# Side-chain swaps in a minibinder for ribosome modulation factor

The target is ribosome modulation factor from Burkholderiaceae.

Target sequence: MDNNGDYWEYIAAEARQAVMQGRSKEDCPYPAGSREAWLWAEEYEVARLAPYFQAGSEAAQNGISWTACPSLPEDMRARWLLGWDYESGELQFAAFRKIEISGRTDMLIA

Starting binder: SAAEEVVKILKEMSEEDVKEILSELRSEFKEGWNDFDPDNEEEQREWLREMREIMALLEFFLELRAKRRRRRRRRRRRRRR

This is the structural model for those sequences.
């Protein structure tokens, strides 16, 4: 893997590897309270939840109803359902607030 | 949440658009993280967390599209026999 030298990408890769190796989020190698520890924890959660989005999307692609979602902890179930919504186009579990996406995207990008 | 709104929009976006937005978000996230002190500003922490979640969804979208292309190519080659 070619890491182009960005420090935060190095930290993110470490967190992804910890998830793939089945390690606990308490195995974070950075001091508690550091910005490195914060980033590692965030990347760990992203990687931990990724398979569930994929699984939900694949279920919808195969014509499986969302009611067949496995018994999962709440965060994993929510991610599975979001993937199912994306693939099916039903948008049953997507957020329903009227938020100006352009305005929020501009703020995040700017 | 902003992540759920991004999923709605993703179904209407091209892969090229998604890659461009992801590149911009990665740049903004790096800038925000470089100046970030997790002990000082809860609002900044939440803003960066939300941005990272949006980035993760864009990354998953790109991965799912690549997987579908590989499966369709393999199935078409097998069926022509």
């Amino acid at each position: 893997m070619d890491n182009n030298g960005d420090y935060w990408e190095y930290i993110a890769a470490e967190a992804r590897q910890a998830v793939m190796q089945g390690r606990s989020k308490e195995d974070c190698p950075y001091p508690a309270g550091s910005r490195e520890a914060w980033l590692w924890a965030e990347e760990y959660e992203v990687a931990r939840l990724a398979p569930y989005f994929q699984a939900g999307s694949e279920a919808a692609q195969n014509g499986i109803s969302w009611t067949a979602c496995p018994s999962l902890p709440e965060d994993m179930r929510a991610r599975w359902l979001l993937g199912w919504d994306y693939e099916s186009g039903e948008l049953q579990f997507a957020a329903f607030r009227k938020i100006e996406i352009s305005g929020r995207t501009d703020m995040l990008i700017a | 949440s902003a992540a759920e709104e991004v999923v709605k929009i993703l179904k209407e976006m091209s892969e090229e658009d998604v890659k461009e937005i992801l590149s911009e978000l990665r740049s903004e996230f790096k800038e925000g993280w470089n100046d970030f002190d997790p002990d000082n500003e809860e609002e900044q922490r939440e803003w960066l967390r939300e941005m990272r979640e949006i980035m993760a969804l864009l990354e998953f979208f790109l991965e799912l599209r690549a997987k579908r292309r590989r499966r369709r190519r393999r199935r078409r080659r097998r069926r022509r026999r």

All structures and binding outcomes here are computational estimates, and none has been measured.

## 1. E28N and F36Y

The mutant carrying E28N and F36Y ranked lower than the starting binder, which remained the parent sequence. Binder position 28 made no stable contact either way. In the binder's loop, Phe36 had rested against target Arg35 and Trp38, but the more polar Tyr36 kept only Arg35, and the pose shifted.

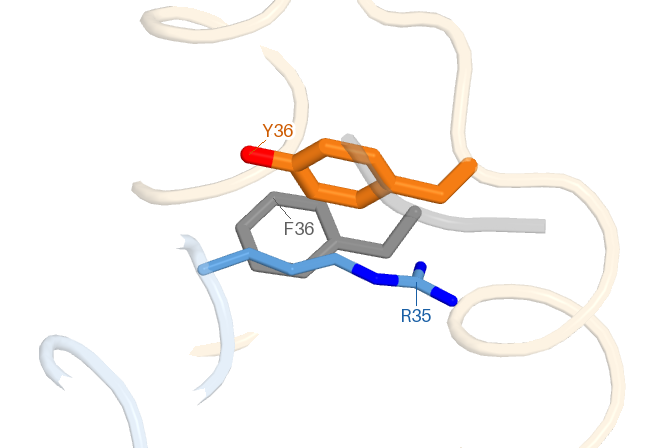
F36Y beside target Arg35, with the old binder overlaid on the new pose, the old side chain gray, the new one orange and the target blue. Each close-up shows one of several predicted models, with close polar atoms joined by dashes; only those that persist from model to model count as bonds in the text.

## 2. R26M and E28L

With R26M and E28L, the binder ranked far lower, and both swaps were dropped. Binder Arg26 had touched target Trp8 and formed a salt bridge with Glu9, while binder Glu28 had no stable partner. The mutant could not be placed reliably, so its contacts offered no explanation.

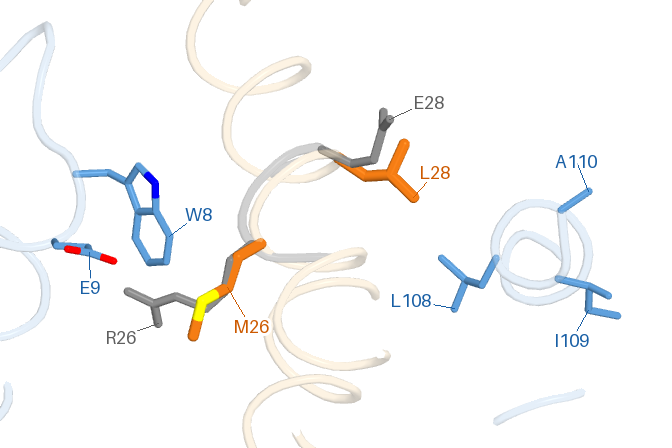
R26M and E28L with target Trp8, Glu9, Leu108, Ile109 and Ala110.

## 3. F36W and F61A

F36W with F61A outperformed the parent sequence in silico and replaced it. Binder Trp36 kept a broad aromatic face against target Arg35 and Trp38. On the binder's third helix, Phe61 had only grazed target Tyr86, whereas Ala61 settled against it, as did neighboring Leu64. The smaller side chain may have allowed a closer approach, though either swap could explain the gain.

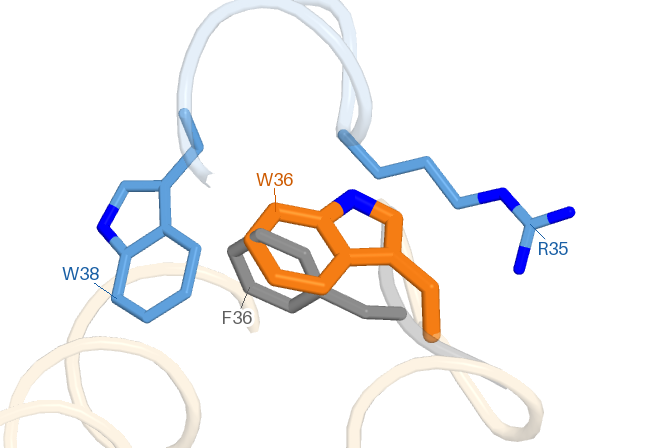
F36W with target Arg35 and Trp38.

## 4. E41L and L64M

E41L and L64M left the ranking about level and were not kept. Binder Leu41 gave up a marginal contact with target Gly33. The flexible Met64 stayed against target Ser57 and traded Tyr86 for Gln54.

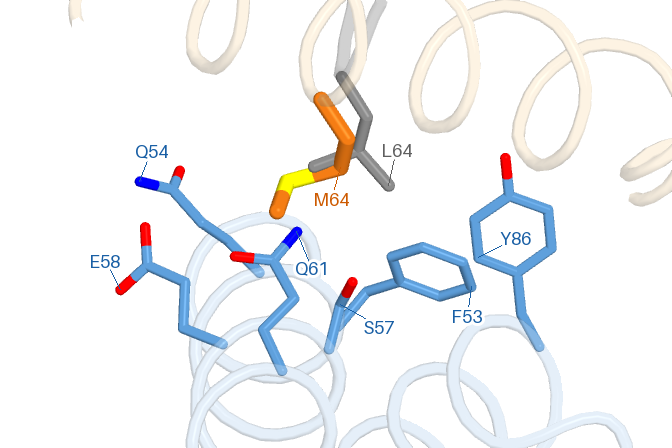
L64M among target Phe53, Gln54, Ser57 and Tyr86.

## 5. N34F and K67Q

The N34F, K67Q mutant was about as likely to bind, by the model, so the parent sequence stood. Binder Phe34 reached target Asn4 and made a backbone hydrogen bond to Arg35. Neutral Gln67 exchanged a salt bridge to target Glu58 for a hydrogen bond to Gln54. Binder Arg26 also lost its bridge to target Glu9.

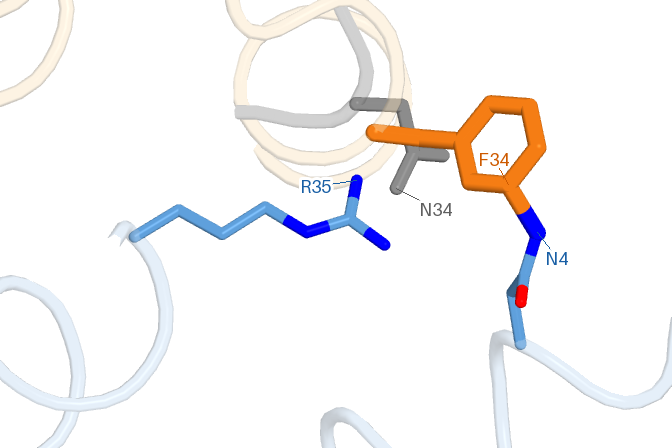
N34F with target Asn4 and Arg35.

## 6. W33Y, W47Y and F60E

Together, W33Y, W47Y and F60E ranked higher, giving a new parent sequence. On the binder's second helix, Tyr33 covered less than tryptophan had, but retained target Trp8, Arg35 and Leu39. Binder Tyr47 had no lasting contact.

Binder Glu60 preserved phenylalanine's contacts with target Ala50 and Phe53, adding a backbone hydrogen bond to Gln54 and a salt bridge to Arg79. Its carbon stem and charged tip plausibly suited this mixed surface, although no swap was tested alone. The pose shifted, with binder Arg65 hydrogen-bonding to target Tyr86 and binder Arg26 releasing target Trp8 and Glu9.

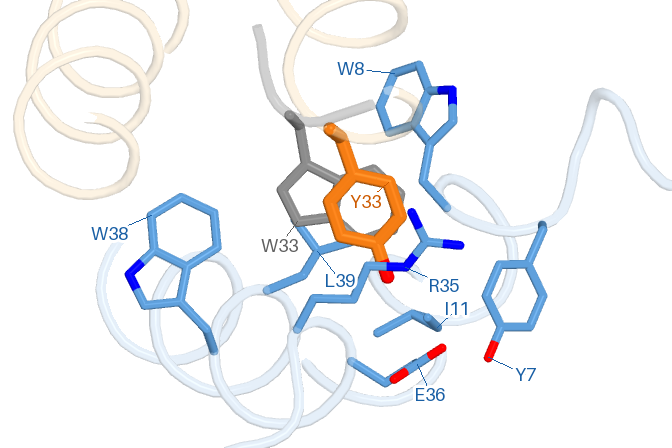
W33Y among target Trp8, Arg35, Trp38 and Leu39.

## 7. Y33W and A61F

Reverting two positions with Y33W and A61F made little difference in silico, and neither swap was adopted. Binder Trp33 regained target Tyr7, Ile11, Glu36 and Trp38. However, the pose moved, and the bulky Phe61 lost target Tyr86, as did binder Lys11 and Arg65. Gains at one patch may have offset losses at the other.

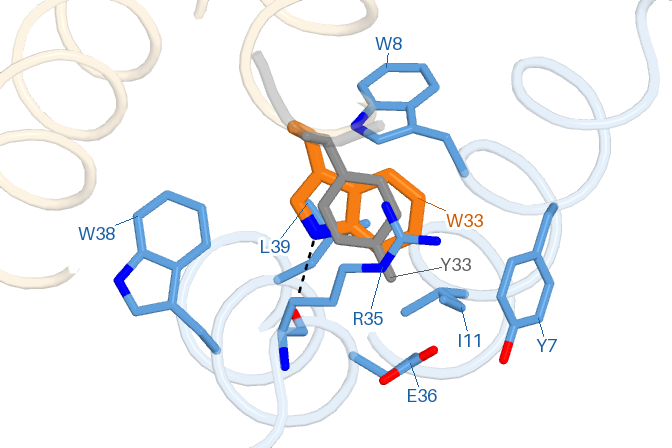
Y33W among target Tyr7, Trp8, Ile11, Arg35, Glu36 and Trp38.

## 8. S1I and R52Y

S1I plus R52Y underperformed in silico and was discarded. Binder Ile1 merely brushed target Lys98 and Ile99. Tyr52 touched more of the target than arginine had, adding Trp8, Leu39 and Glu42, but replaced the salt bridge to Glu43 with a hydrogen bond. In the shifted pose, binder Glu53 sat near the like-charged target Glu42. Poorer charge matching probably outweighed the wider contact.

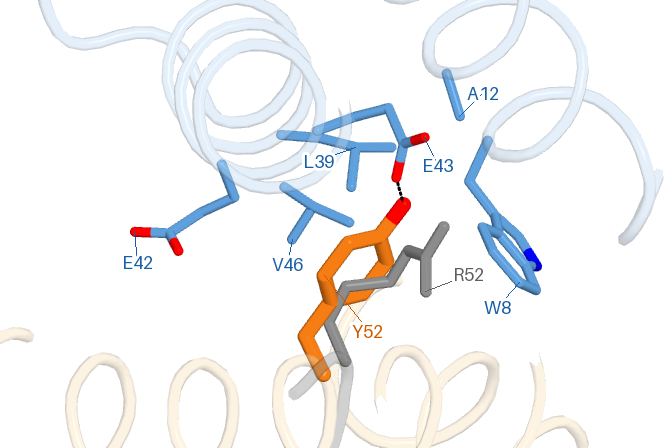
R52Y with target Trp8, Leu39, Glu42, Glu43 and Val46.

## 9. R26E, E60D and K67R

The ranking held steady after R26E, E60D and K67R, leaving the parent sequence in place. Binder Asp60, one carbon shorter than glutamate, lost target Ala50 but still paired with Arg79. Binder Arg67 gained a salt bridge to target Glu58. Position 26, already almost detached, tolerated the charge reversal in this combination.

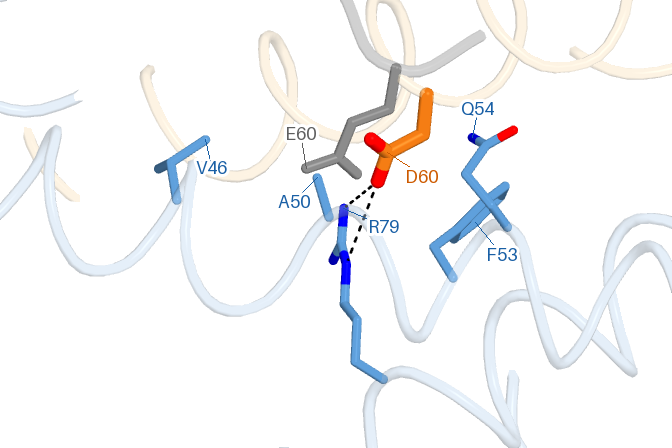
E60D with target Ala50, Phe53, Gln54 and Arg79.

## 10. F29A and L57I

F29A and L57I made the binder less likely to bind, by the model, and were rejected. Binder Phe29 had spanned target Trp8, Trp38 and Leu39, whereas alanine reached only Trp8. Binder Ile57 kept leucine's partners, target Phe53 and Arg79, but the pose shifted and binder Glu60 lost its salt bridge. Removing the ring from a hydrophobic cluster seemed the likelier cause.

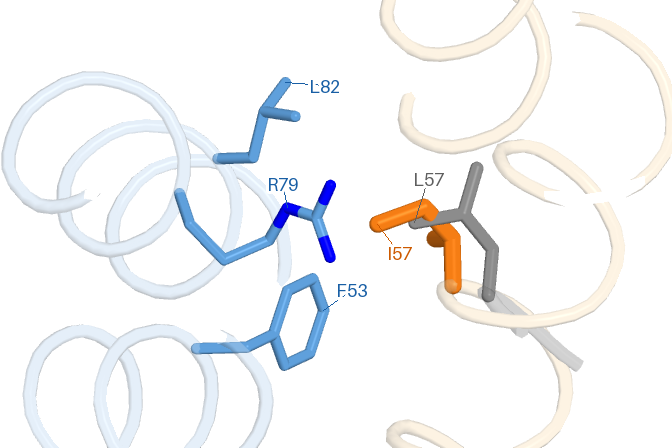
L57I with target Phe53, Arg79 and Leu82.

## 11. R49K, A61V and L64M

A mutant combining R49K, A61V and L64M ranked alongside the parent sequence, which was retained. Binder Lys49 formed a salt bridge with target Glu42, and Val61 touched target Phe53 as well as Tyr86. As the pose moved, binder positions 10 and 64 both lost target Tyr86.

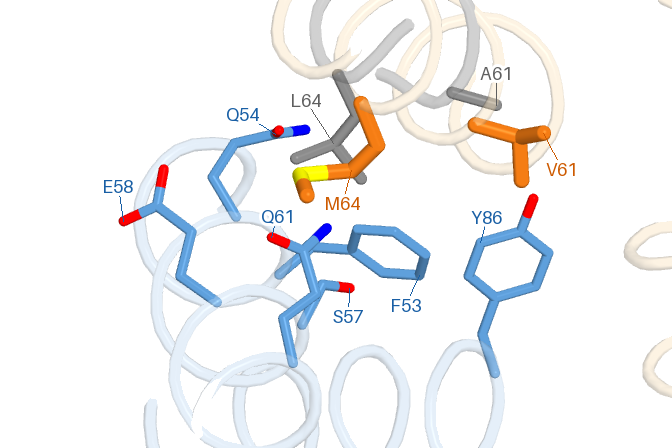
L64M and A61V near target Phe53, Gln54, Ser57 and Tyr86.

## 12. E53D and R71P

E53D and R71P performed much like the parent sequence in silico and were set aside. Binder Asp53 kept the salt bridge to target Arg79 and added contacts with Arg97 and Ile99, without evident benefit. Binder Pro71 gave up only a faint contact with target Gln61.

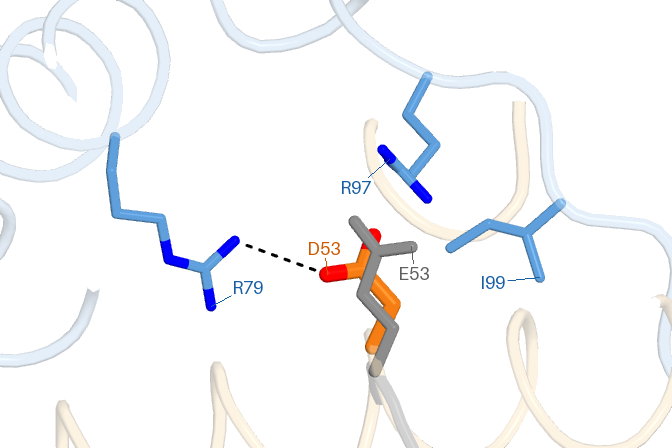
E53D with target Arg79, Arg97 and Ile99.

## 13. E5D, E60D and K67L

No clear change in rank followed E5D, E60D and K67L, so none was kept. Binder position 5 stayed off the interface, and Leu67 only skimmed target Glu58. Binder Asp60 lost target Ala50 and Gln54 but again held Phe53 and Arg79, suggesting that either acid could serve.

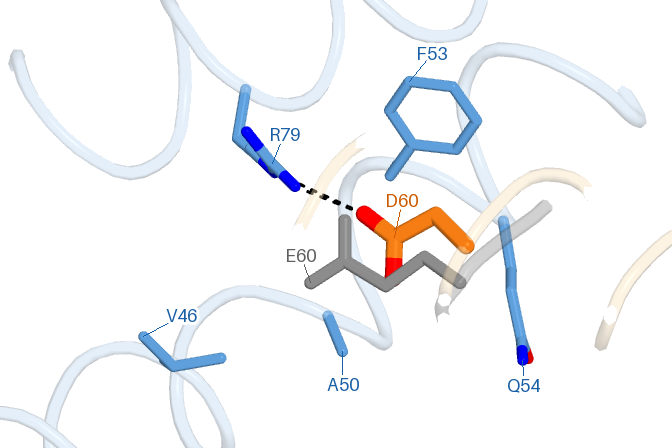
E60D with target Ala50, Phe53, Gln54 and Arg79.

## 14. Y33H, E53F and L64V

Y33H, E53F and L64V yielded a similar ranking and did not displace the parent sequence. Binder His33 kept its backbone bond to target Arg35, but touched Trp38 in place of Trp8. Binder Phe53 leaned on target Arg79 without the former salt bridge. The compact Val64 added target Phe53 to Ser57 and Tyr86.

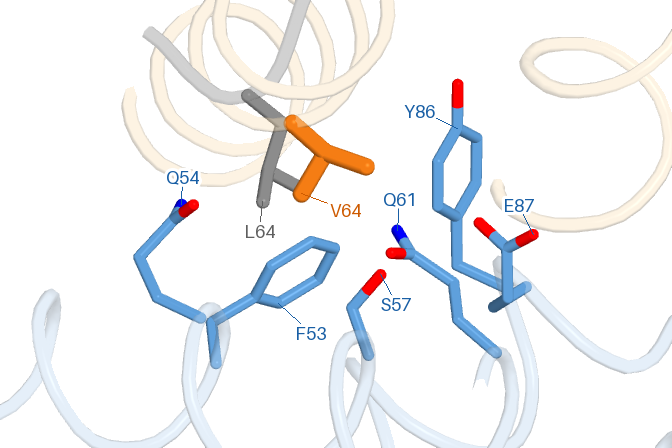
L64V among target Phe53, Ser57 and Tyr86.

## 15. R45E and L48Y

By the model, R45E with L48Y was no more or less likely to bind, and the pair was dropped. Both binder positions still lay against target Trp38, despite the changes in charge and size. The pose shifted, and binder Glu60 lost target Arg79, while it and binder Lys67 hydrogen-bonded to target Gln54.

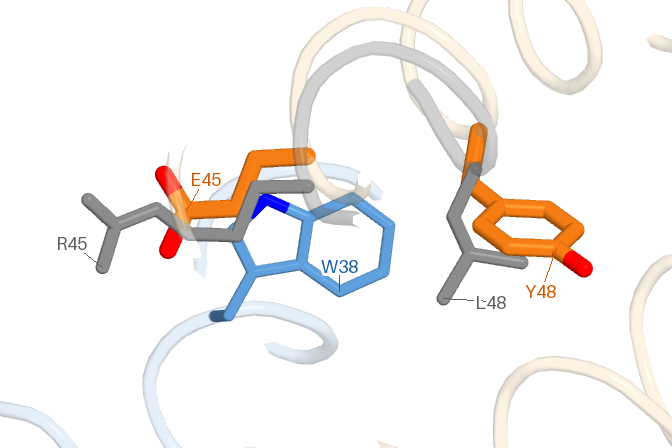
R45E and L48Y beside target Trp38.

## 16. R45M and R49Q

Swapping in R45M and R49Q left the ranking essentially unchanged, and the parent sequence stayed. Binder Met45 still met target Trp38, and Gln49 still met target Glu42. Neither contact appeared to need a positive charge.

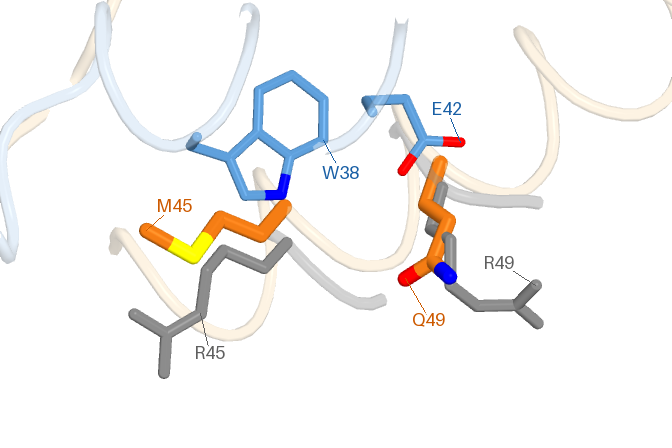
R49Q and R45M with target Trp38 and Glu42.

## 17. K8A and R68K

The K8A, R68K mutant roughly matched the parent sequence in silico and was not carried forward. Binder Ala8 shed a glancing contact with target Leu108. Lys68 preserved the positive charge and the salt bridge to target Glu87.

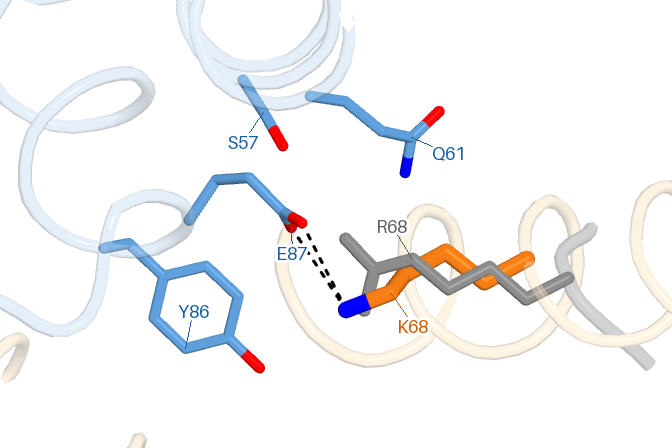
R68K near target Tyr86 and Glu87.

## 18. K11R and L64V

K11R with L64V ranked higher, and both swaps were kept. On the binder's first helix, Lys11 had touched target Tyr86 and hydrogen-bonded to the backbone of Glu87. Arg11, with more hydrogen-bond donors, engaged target Asp85 through both a salt bridge and a backbone bond, while lying against Tyr86 and Gly89. Binder Val64 again added target Phe53. L64V had brought no gain in mutant 14, which hints at a role for arginine, but the other swaps there could have masked a benefit.

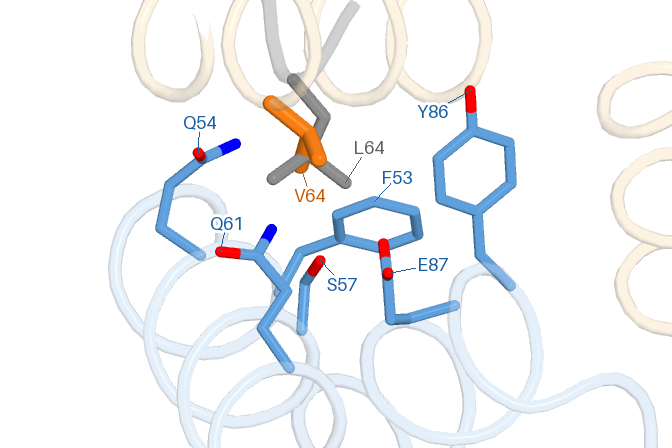
L64V among target Phe53, Ser57 and Tyr86.

## What the predictions favor

Mutant 18 was the best design and ranked far higher than the start, with a confidently predicted interface. It carried K11R, W33Y, F36W, W47Y, F60E, F61A and L64V.

Final binder: SAAEEVVKILREMSEEDVKEILSELRSEFKEGYNDWDPDNEEEQREYLREMREIMALLEEALEVRAKRRRRRRRRRRRRRR

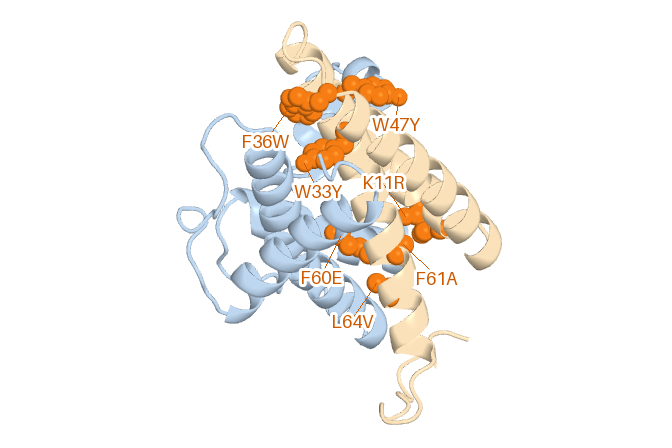
The final complex, with the target pale blue, the binder pale orange and side chains that differ from the start as orange spheres.

The predictions favored aromatic side chains at binder positions 29, 33 and 36, covering target Trp8, Arg35, Trp38 and Leu39. Around target Phe53 and Tyr86, they favored aliphatic residues, with leucine at binder position 57 and small side chains at 61 and 64. Complementary charges bordered these patches: binder Arg11 faced target Asp85, Arg52 faced Glu43, an acid at 60 faced Arg79, and a base at 68 faced Glu87. Binder positions 45, 49, 53 and 67 tolerated varied chemistry.

The swaps to avoid, each seen only in combination, were alanine at binder position 29, tyrosine at 36 or 52, and above all the hydrophobic pair Met26 and Leu28. Extra contacts alone did not reliably improve predicted binding.